Designing a minibinder for a Pseudomonas phage tail assembly chaperone

The target is a phage tail assembly chaperone from an unclassified Pseudomonas, possibly a single domain of it.

Target sequence: MKYFYSAKTNGAYIDALNTVMPDDAVEISKKTYVNLFTVPINGTVGPGKDGLPIVIAASGPTDDEIFAREREWRDRELLRSDGVVARHRDQVEVGEATTLTGVQYKSLQSYRSQLRNWPEQKEFPILSSRPIAPDWLAAQIE

Starting binder sequence: MSYEELIERRRRLRFRLTYPEDSASVRIELYEYEDGTWENRAFHNGPPIYVGPVATQEEAERSRRLYLRILHDLLFGPLLQ

A model of the two together, with the target as the first chain:
Amino acid sequence: MKYFYSAKTNGAYIDALNTVMPDDAVEISKKTYVNLFTVPINGTVGPGKDGLPIVIAASGPTDDEIFAREREWRDRELLRSDGVVARHRDQVEVGEATTLTGVQYKSLQSYRSQLRNWPEQKEFPILSSRPIAPDWLAAQIE
Amino acid sequence: MSYEELIERRRRLRFRLTYPEDSASVRIELYEYEDGTWENRAFHNGPPIYVGPVATQEEAERSRRLYLRILHDLLFGPLLQ
Repeated sequence: MKYFYSAKTNGAYIDALNTVMPDDAVEISKKTYVNLFTVPINGTVGPGKDGLPIVIAASGPTDDEIFAREREWRDRELLRSDGVVARHRDQVEVGEATTLTGVQYKSLQSYRSQLRNWPEQKEFPILSSRPIAPDWLAAQIE
Repeated sequence: MSYEELIERRRRLRFRLTYPEDSASVRIELYEYEDGTWENRAFHNGPPIYVGPVATQEEAERSRRLYLRILHDLLFGPLLQ
């Protein structure tokens, strides 16, 4: 079985399945056919100068894009906990029994302070260095 | 009309059929060209593999099944061995 690539169509062909091919079709190895066309790749495939298929690796995000995404994460974390803070403050003001303990409320406020300062830390935007949420917080947001 | 002209004139296709994912990471589209021929294009999250052209939709469905058998053998080796 013979395998082919056409730069004109940016497509792959097999002599057993294709009775007609573009006139620029060039023979490629079975390994090249399998690796570039039959499995996912990191990037895209396009023609090289000789009409053979090459991998064009995907560009990673820029530093600016990484920083923006990490600030967006920080903003979402503050937003999702806003209601928990407001509930506690309202409960205290009316003398109602609070859902959070005083220790829990202080821990939440400490976390939110760390979030506000996160973009100024030297470890920013390293994901493993993110401020760590209290483990009970997710249960309070619903 | 040459094969290259048929491919380049995608805007002149009568219709497009998209099959649901039949196995992990494959999508197959069936095209009817202006000259009445039929061709499948298989996508594995990348550029197309062309399967055809053939004269009838029934032939295109058979060639798609043959392609899927060939693909399975390429990735996993012959099932009968």

All structures and binding effects here are computed predictions, not experimental measurements.

What happens when the starting binder takes the mutations Y3K/S25N/P48V?

Prediction: This variant binds more weakly. In the binder's first helix, Y3 rests against target Y13, V20, M21 and P22, while lysine finds no lasting partner. Binder loop residue 25 loses a faint contact with target P40, and V48 keeps the backbone hydrogen bond to target A12. Losing the aromatic ring is a plausible cause, though the mutations are not tested separately.

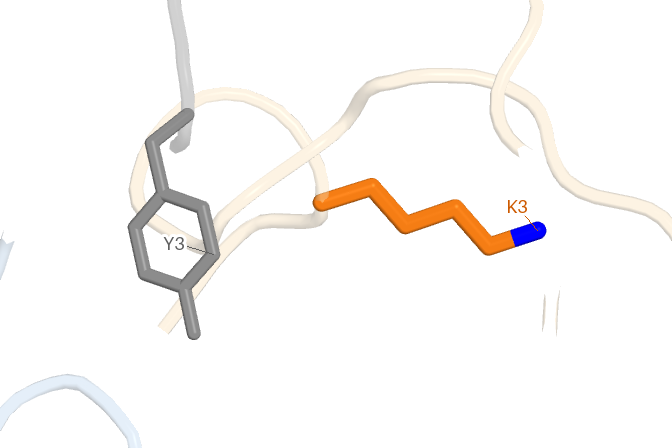
Y3K, with the old binder laid onto the new pose and no target residue near enough to draw; close-ups show old side chains in gray, new ones in orange and target residues in blue. The close-ups each come from a single predicted structure, whose polar contacts are dashed; only those that persist from model to model count as bonds in the text.

How does the binder respond to I49M/G52A?

Prediction: It binds much more weakly. On the binder's fourth strand, I49 lies against target Y33 and F37, whereas methionine only grazes A12 and Y33. Just past the strand, G52 hydrogen-bonds through its backbone to target L17 and N18. Alanine loses those bonds, and the binder shifts. There may be no room for a methyl group at 52, or flexible methionine may support the strand poorly.

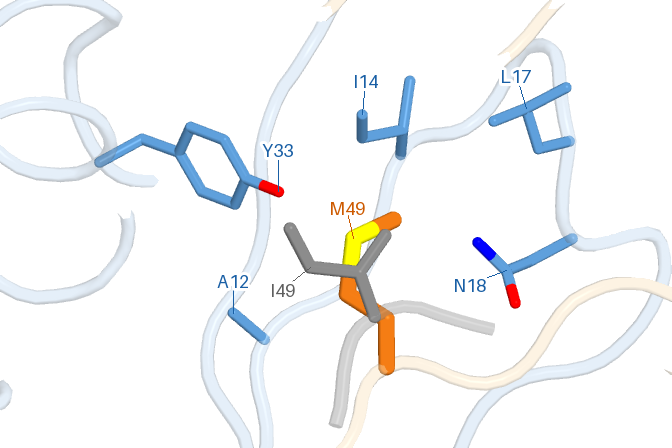
I49M near target A12, L17, N18 and Y33, with the old binder laid onto the new pose.

What does E8A/P48L do?

Prediction: The pair is damaging. Position 8, in the first helix, has no stable target contact either way, and L48 retains the backbone bond to target A12. Still, the binder moves, and its E4 leaves target P22 and D23. Both variants replacing P48 fare worse, so proline's rigidity may help shape the loop leading into the strand.

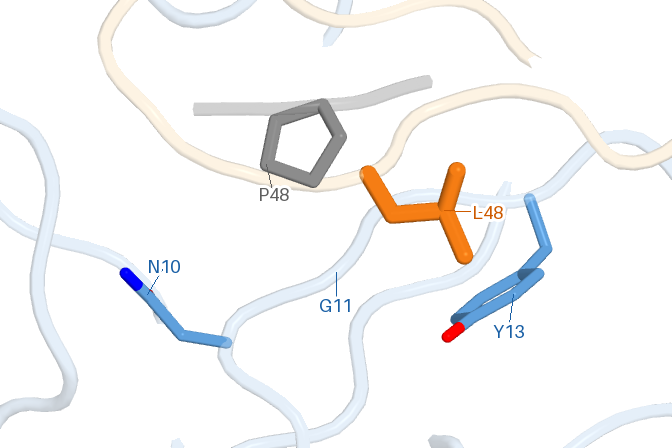
P48L beside target N10, G11 and Y13.

What is the effect of E4I/H44N/I70M?

Prediction: Binding is much weaker. Binder residue 4 trades target P22 and D23 for K8. In a binder loop, N44 keeps histidine's contacts with target F37 and T38 and adds hydrogen bonds to their backbone. In the second helix, M70 keeps target M1 and L17 and also reaches I14. These contacts do not explain so large a loss.

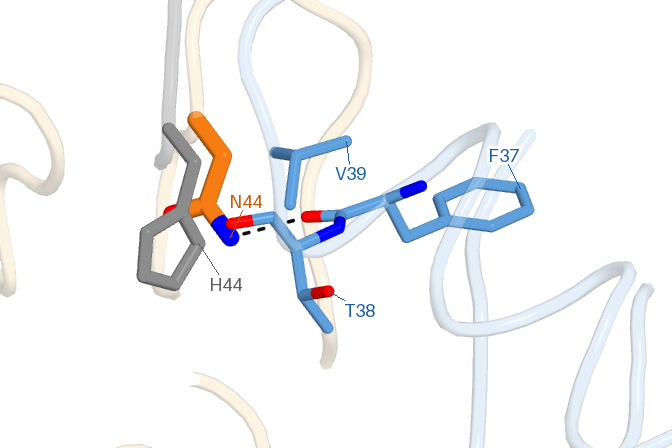
H44N beside target F37, T38 and V39.

How does Y50F/L74Q compare with the parent sequence?

Prediction: The mutations are tolerated, with little change, so the parent sequence stays. Like tyrosine, binder F50 lies against target T9, G11 and Y13 and bonds through its backbone to A12 and N18, suggesting that the hydroxyl is dispensable. In the second helix, L74 touches target Y3, K30, Y33 and V34, while polar glutamine keeps only V34.

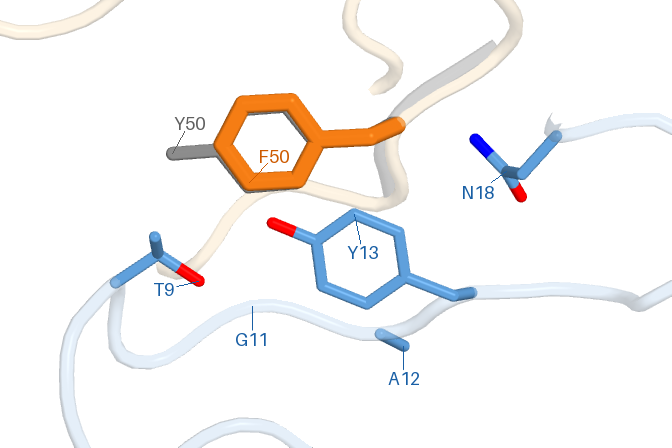
Y50F among target T9, G11, A12, Y13 and N18.

What about S63Q/L71M, both in the binder's second helix?

Prediction: The variant binds more weakly. Serine only brushes target L17, while the longer Q63 hydrogen-bonds to its backbone. M71 adds target Y33 to leucine's contact with T38. Meanwhile, binder H44 loses target F37, so the new contacts may come at the expense of the fit nearby.

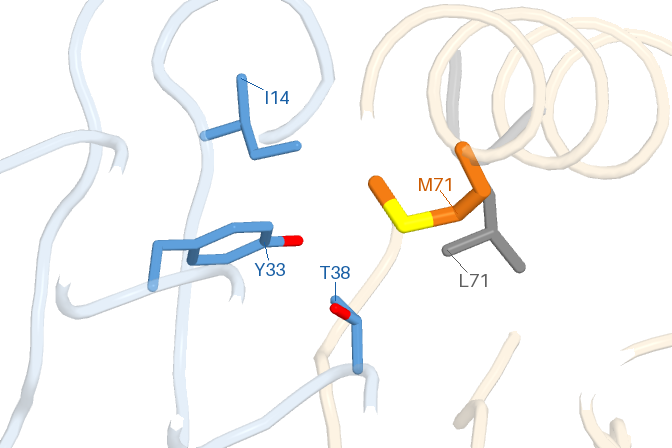
L71M beside target I14, Y33 and T38.

Where does E4N/N45D/V51I leave the design?

Prediction: It binds more tightly and becomes the parent sequence. Binder E4 places a negative charge near target D23, whereas neutral asparagine hydrogen-bonds to D23 and stays against P22. Loop residue D45 makes firmer contact with target P40, and strand residue I51 offers a larger hydrophobic side chain to target L17. Each could contribute, but none is isolated.

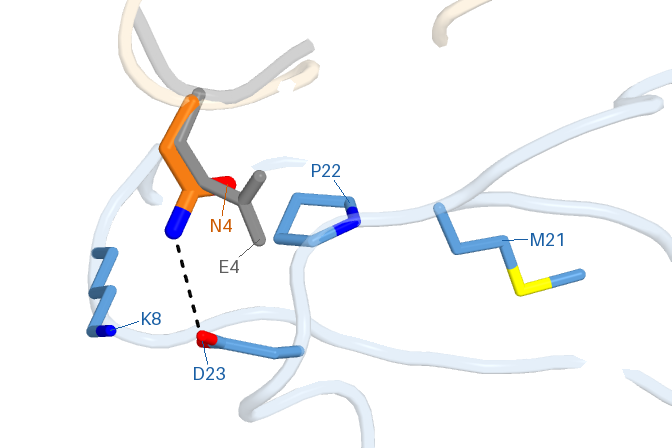
E4N near target K8, M21, P22 and D23.

How does this parent sequence take I7H/P47D/I49P?

Prediction: The combination is severely damaging. No reliable binding arrangement emerges, so only the old contacts can guide us. Binder I7 touches target T9, P47 nestles against N10, F37 and V45, and I49 meets Y33 and F37. Aspartate would bring charge to a largely hydrophobic patch, and proline, lacking a backbone NH, could disrupt the strand.

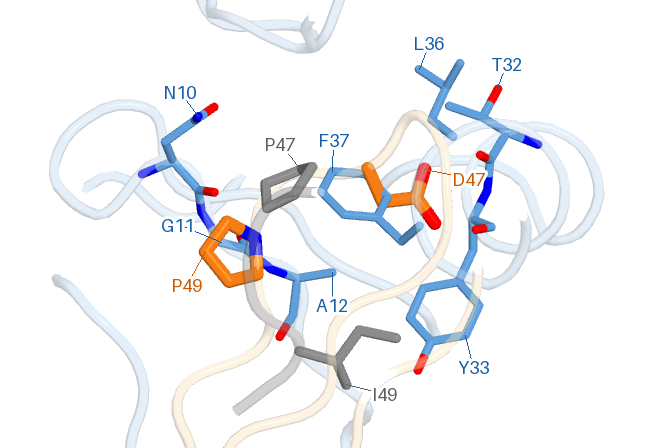
P47D and I49P near target N10, A12, Y33 and F37, with the variant laid onto the earlier design's pose.

What follows from H44N/Y50T?

Prediction: Binding is far weaker, and the binder cannot be placed with confidence. In the parent sequence, H44 lies along target F37, T38 and V39 and bonds to the T38 backbone. Threonine at 50 is probably too small to replace a ring spanning target T9, G11 and Y13. However, H44N has now appeared in two badly weakened variants and may share the blame.

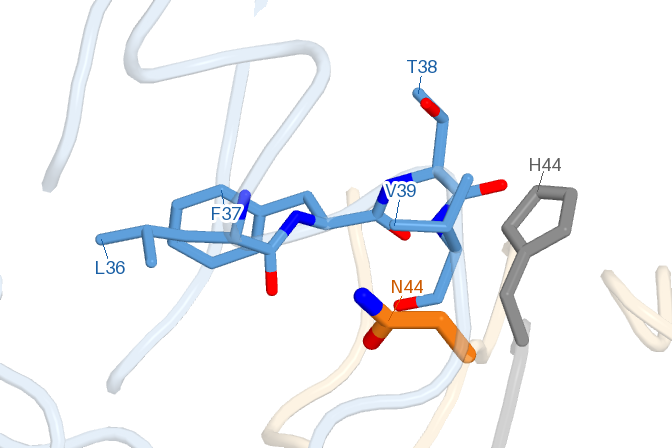
H44N near target F37, T38 and V39, with the variant laid onto the earlier design's pose.

What does I49V do on its own?

Prediction: The mutation is advantageous and is carried forward. Isoleucine contacts target Y33 and F37, while valine sits against A12 and Y33. Valine keeps the branching that suits a strand but is one carbon smaller, which may let the strand seat better. The gain comes even as binder N4 and I7 lose their target contacts.

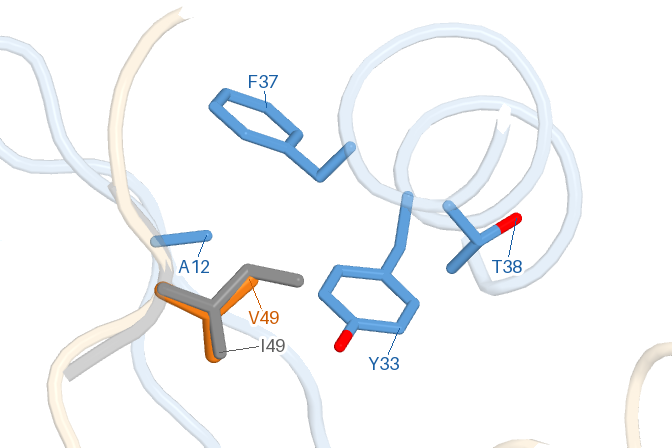
I49V among target A12, Y33, F37 and T38.

What if the new parent sequence receives V49I/Q57R?

Prediction: It binds more weakly. Binder I49 returns to target Y33 and F37 and gives up A12. Position 57, in the second helix, has no lasting target contact as glutamine or arginine. The result agrees with a preference for valine at 49, although an indirect effect of Q57R is possible.

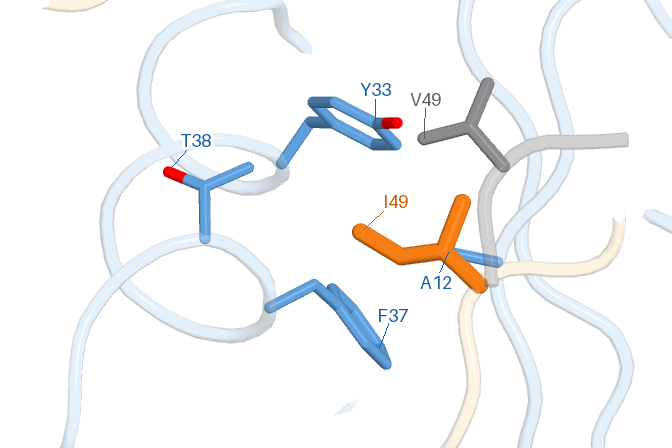
V49I among target A12, Y33, F37 and T38.

How does H44K/I70F fare?

Prediction: This pair is highly damaging, leaving no dependable model of the complex. Long, charged lysine may fit poorly where binder H44 meets target F37, T38 and V39. Equally, a rigid phenyl ring may crowd the space where binder I70 meets target M1 and L17.

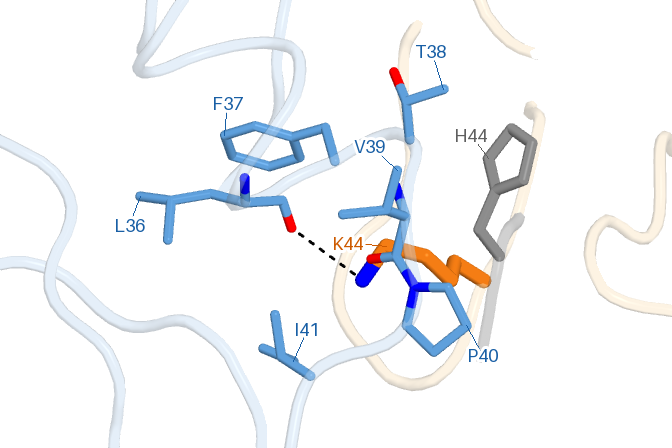
H44K near target F37, T38, V39 and P40.

What comes of N4E/L66E?

Prediction: Binding is essentially unchanged, and the parent sequence stands. Binder N4 is by now away from the target, and glutamate only skims T9 and P22. In the second helix, E66 touches target L17 as leucine does, perhaps through the nonpolar part of its side chain. Neither position seems demanding here.

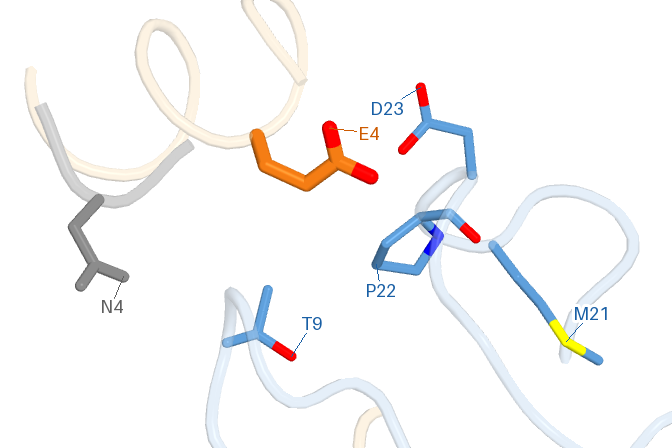
N4E near target T9, P22 and D23, with the old binder laid onto the new pose.

And N4E/S25G/Y50F?

Prediction: The variant is tolerated, with no clear gain or loss, and is not kept. Binder positions 4 and 25 make no persistent target contact before or after. F50 again preserves tyrosine's contacts with target T9, G11 and Y13 and its backbone bonds, supporting the idea that either ring will serve.

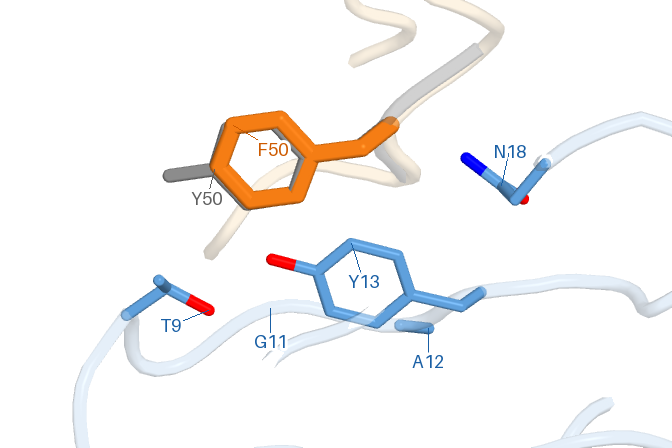
Y50F beside target T9, G11, A12, Y13 and N18.

What does H44T/I70M change?

Prediction: It binds about as tightly as the parent sequence, which is retained. Binder T44 touches target T38 and hydrogen-bonds to the F37 backbone, covering less of that stretch than histidine. M70 again adds target I14 to M1 and L17. Histidine is therefore not indispensable, and I70M looks a less likely cause of the earlier loss with E4I/H44N/I70M.

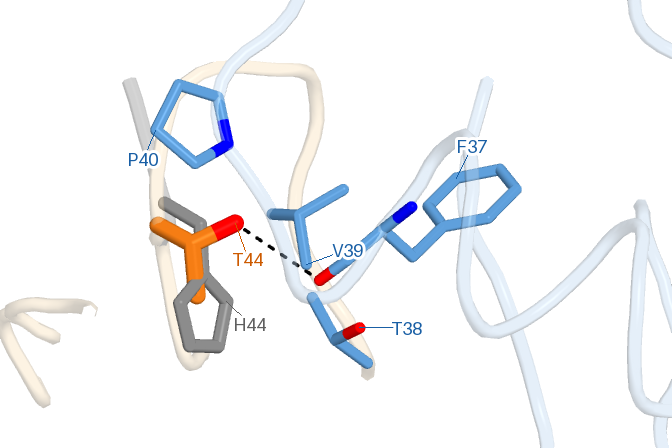
H44T beside target F37, T38, V39 and P40.

What is the outcome of I7M/D22I?

Prediction: The variant binds more tightly and replaces the parent sequence. Neither binder position 7, in the first helix, nor 22, in a loop, holds a consistent target contact before or after, so the contacts do not explain the gain.

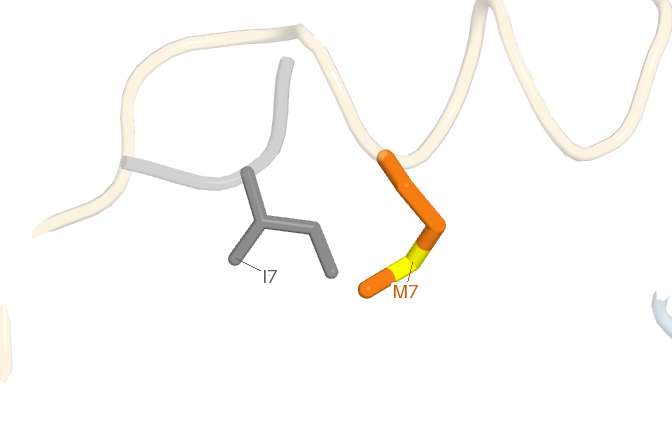
I7M, with the old binder laid onto the new pose and no target residue near enough to draw.

This variant is the best overall. It carries E4N/I7M/D22I/N45D/I49V/V51I and is predicted to bind much more tightly than the starting binder, with a confidently modelled interface.

Final binder sequence: MSYNELMERRRRLRFRLTYPEISASVRIELYEYEDGTWENRAFHDGPPVYIGPVATQEEAERSRRLYLRILHDLLFGPLLQ

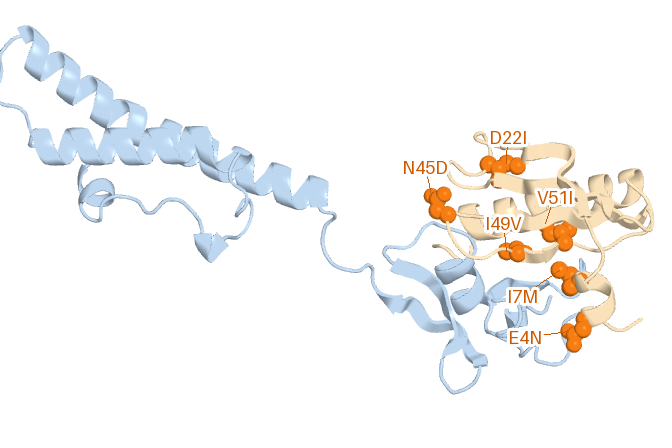
The final complex, with the target in pale blue, the binder in pale orange and side chains that differ from the start as orange spheres.

The predictions favor a binder whose residues 48 to 52 form backbone hydrogen bonds with target A12, L17 and N18. Along this stretch, they favor prolines at 47 and 48, a compact valine at 49 facing target A12, Y33 and F37, an aromatic ring at 50, a branched hydrophobic residue at 51 and glycine at 52. The clearest evidence is for valine at 49, the only mutation tested alone.

Around that core, the modelled interface uses binder Y3 against target Y13 and V20 to P22, and histidine at 44 against target F37 to V39, with threonine tolerated alongside I70M. Binder I51, L66, Y67 and I70 gather around target L17, while L71 and L74 meet the target's K30 to T38 region. Positions 66 and 74 can accept polar residues.

The substitutions to be wary of, all seen only in combinations predicted to weaken binding, include lysine at 3, asparagine or lysine at 44, replacements for either proline, methionine or proline at 49, threonine at 50, alanine at 52 and phenylalanine at 70. Extra contacts, as with S63Q/L71M, do not guarantee tighter predicted binding.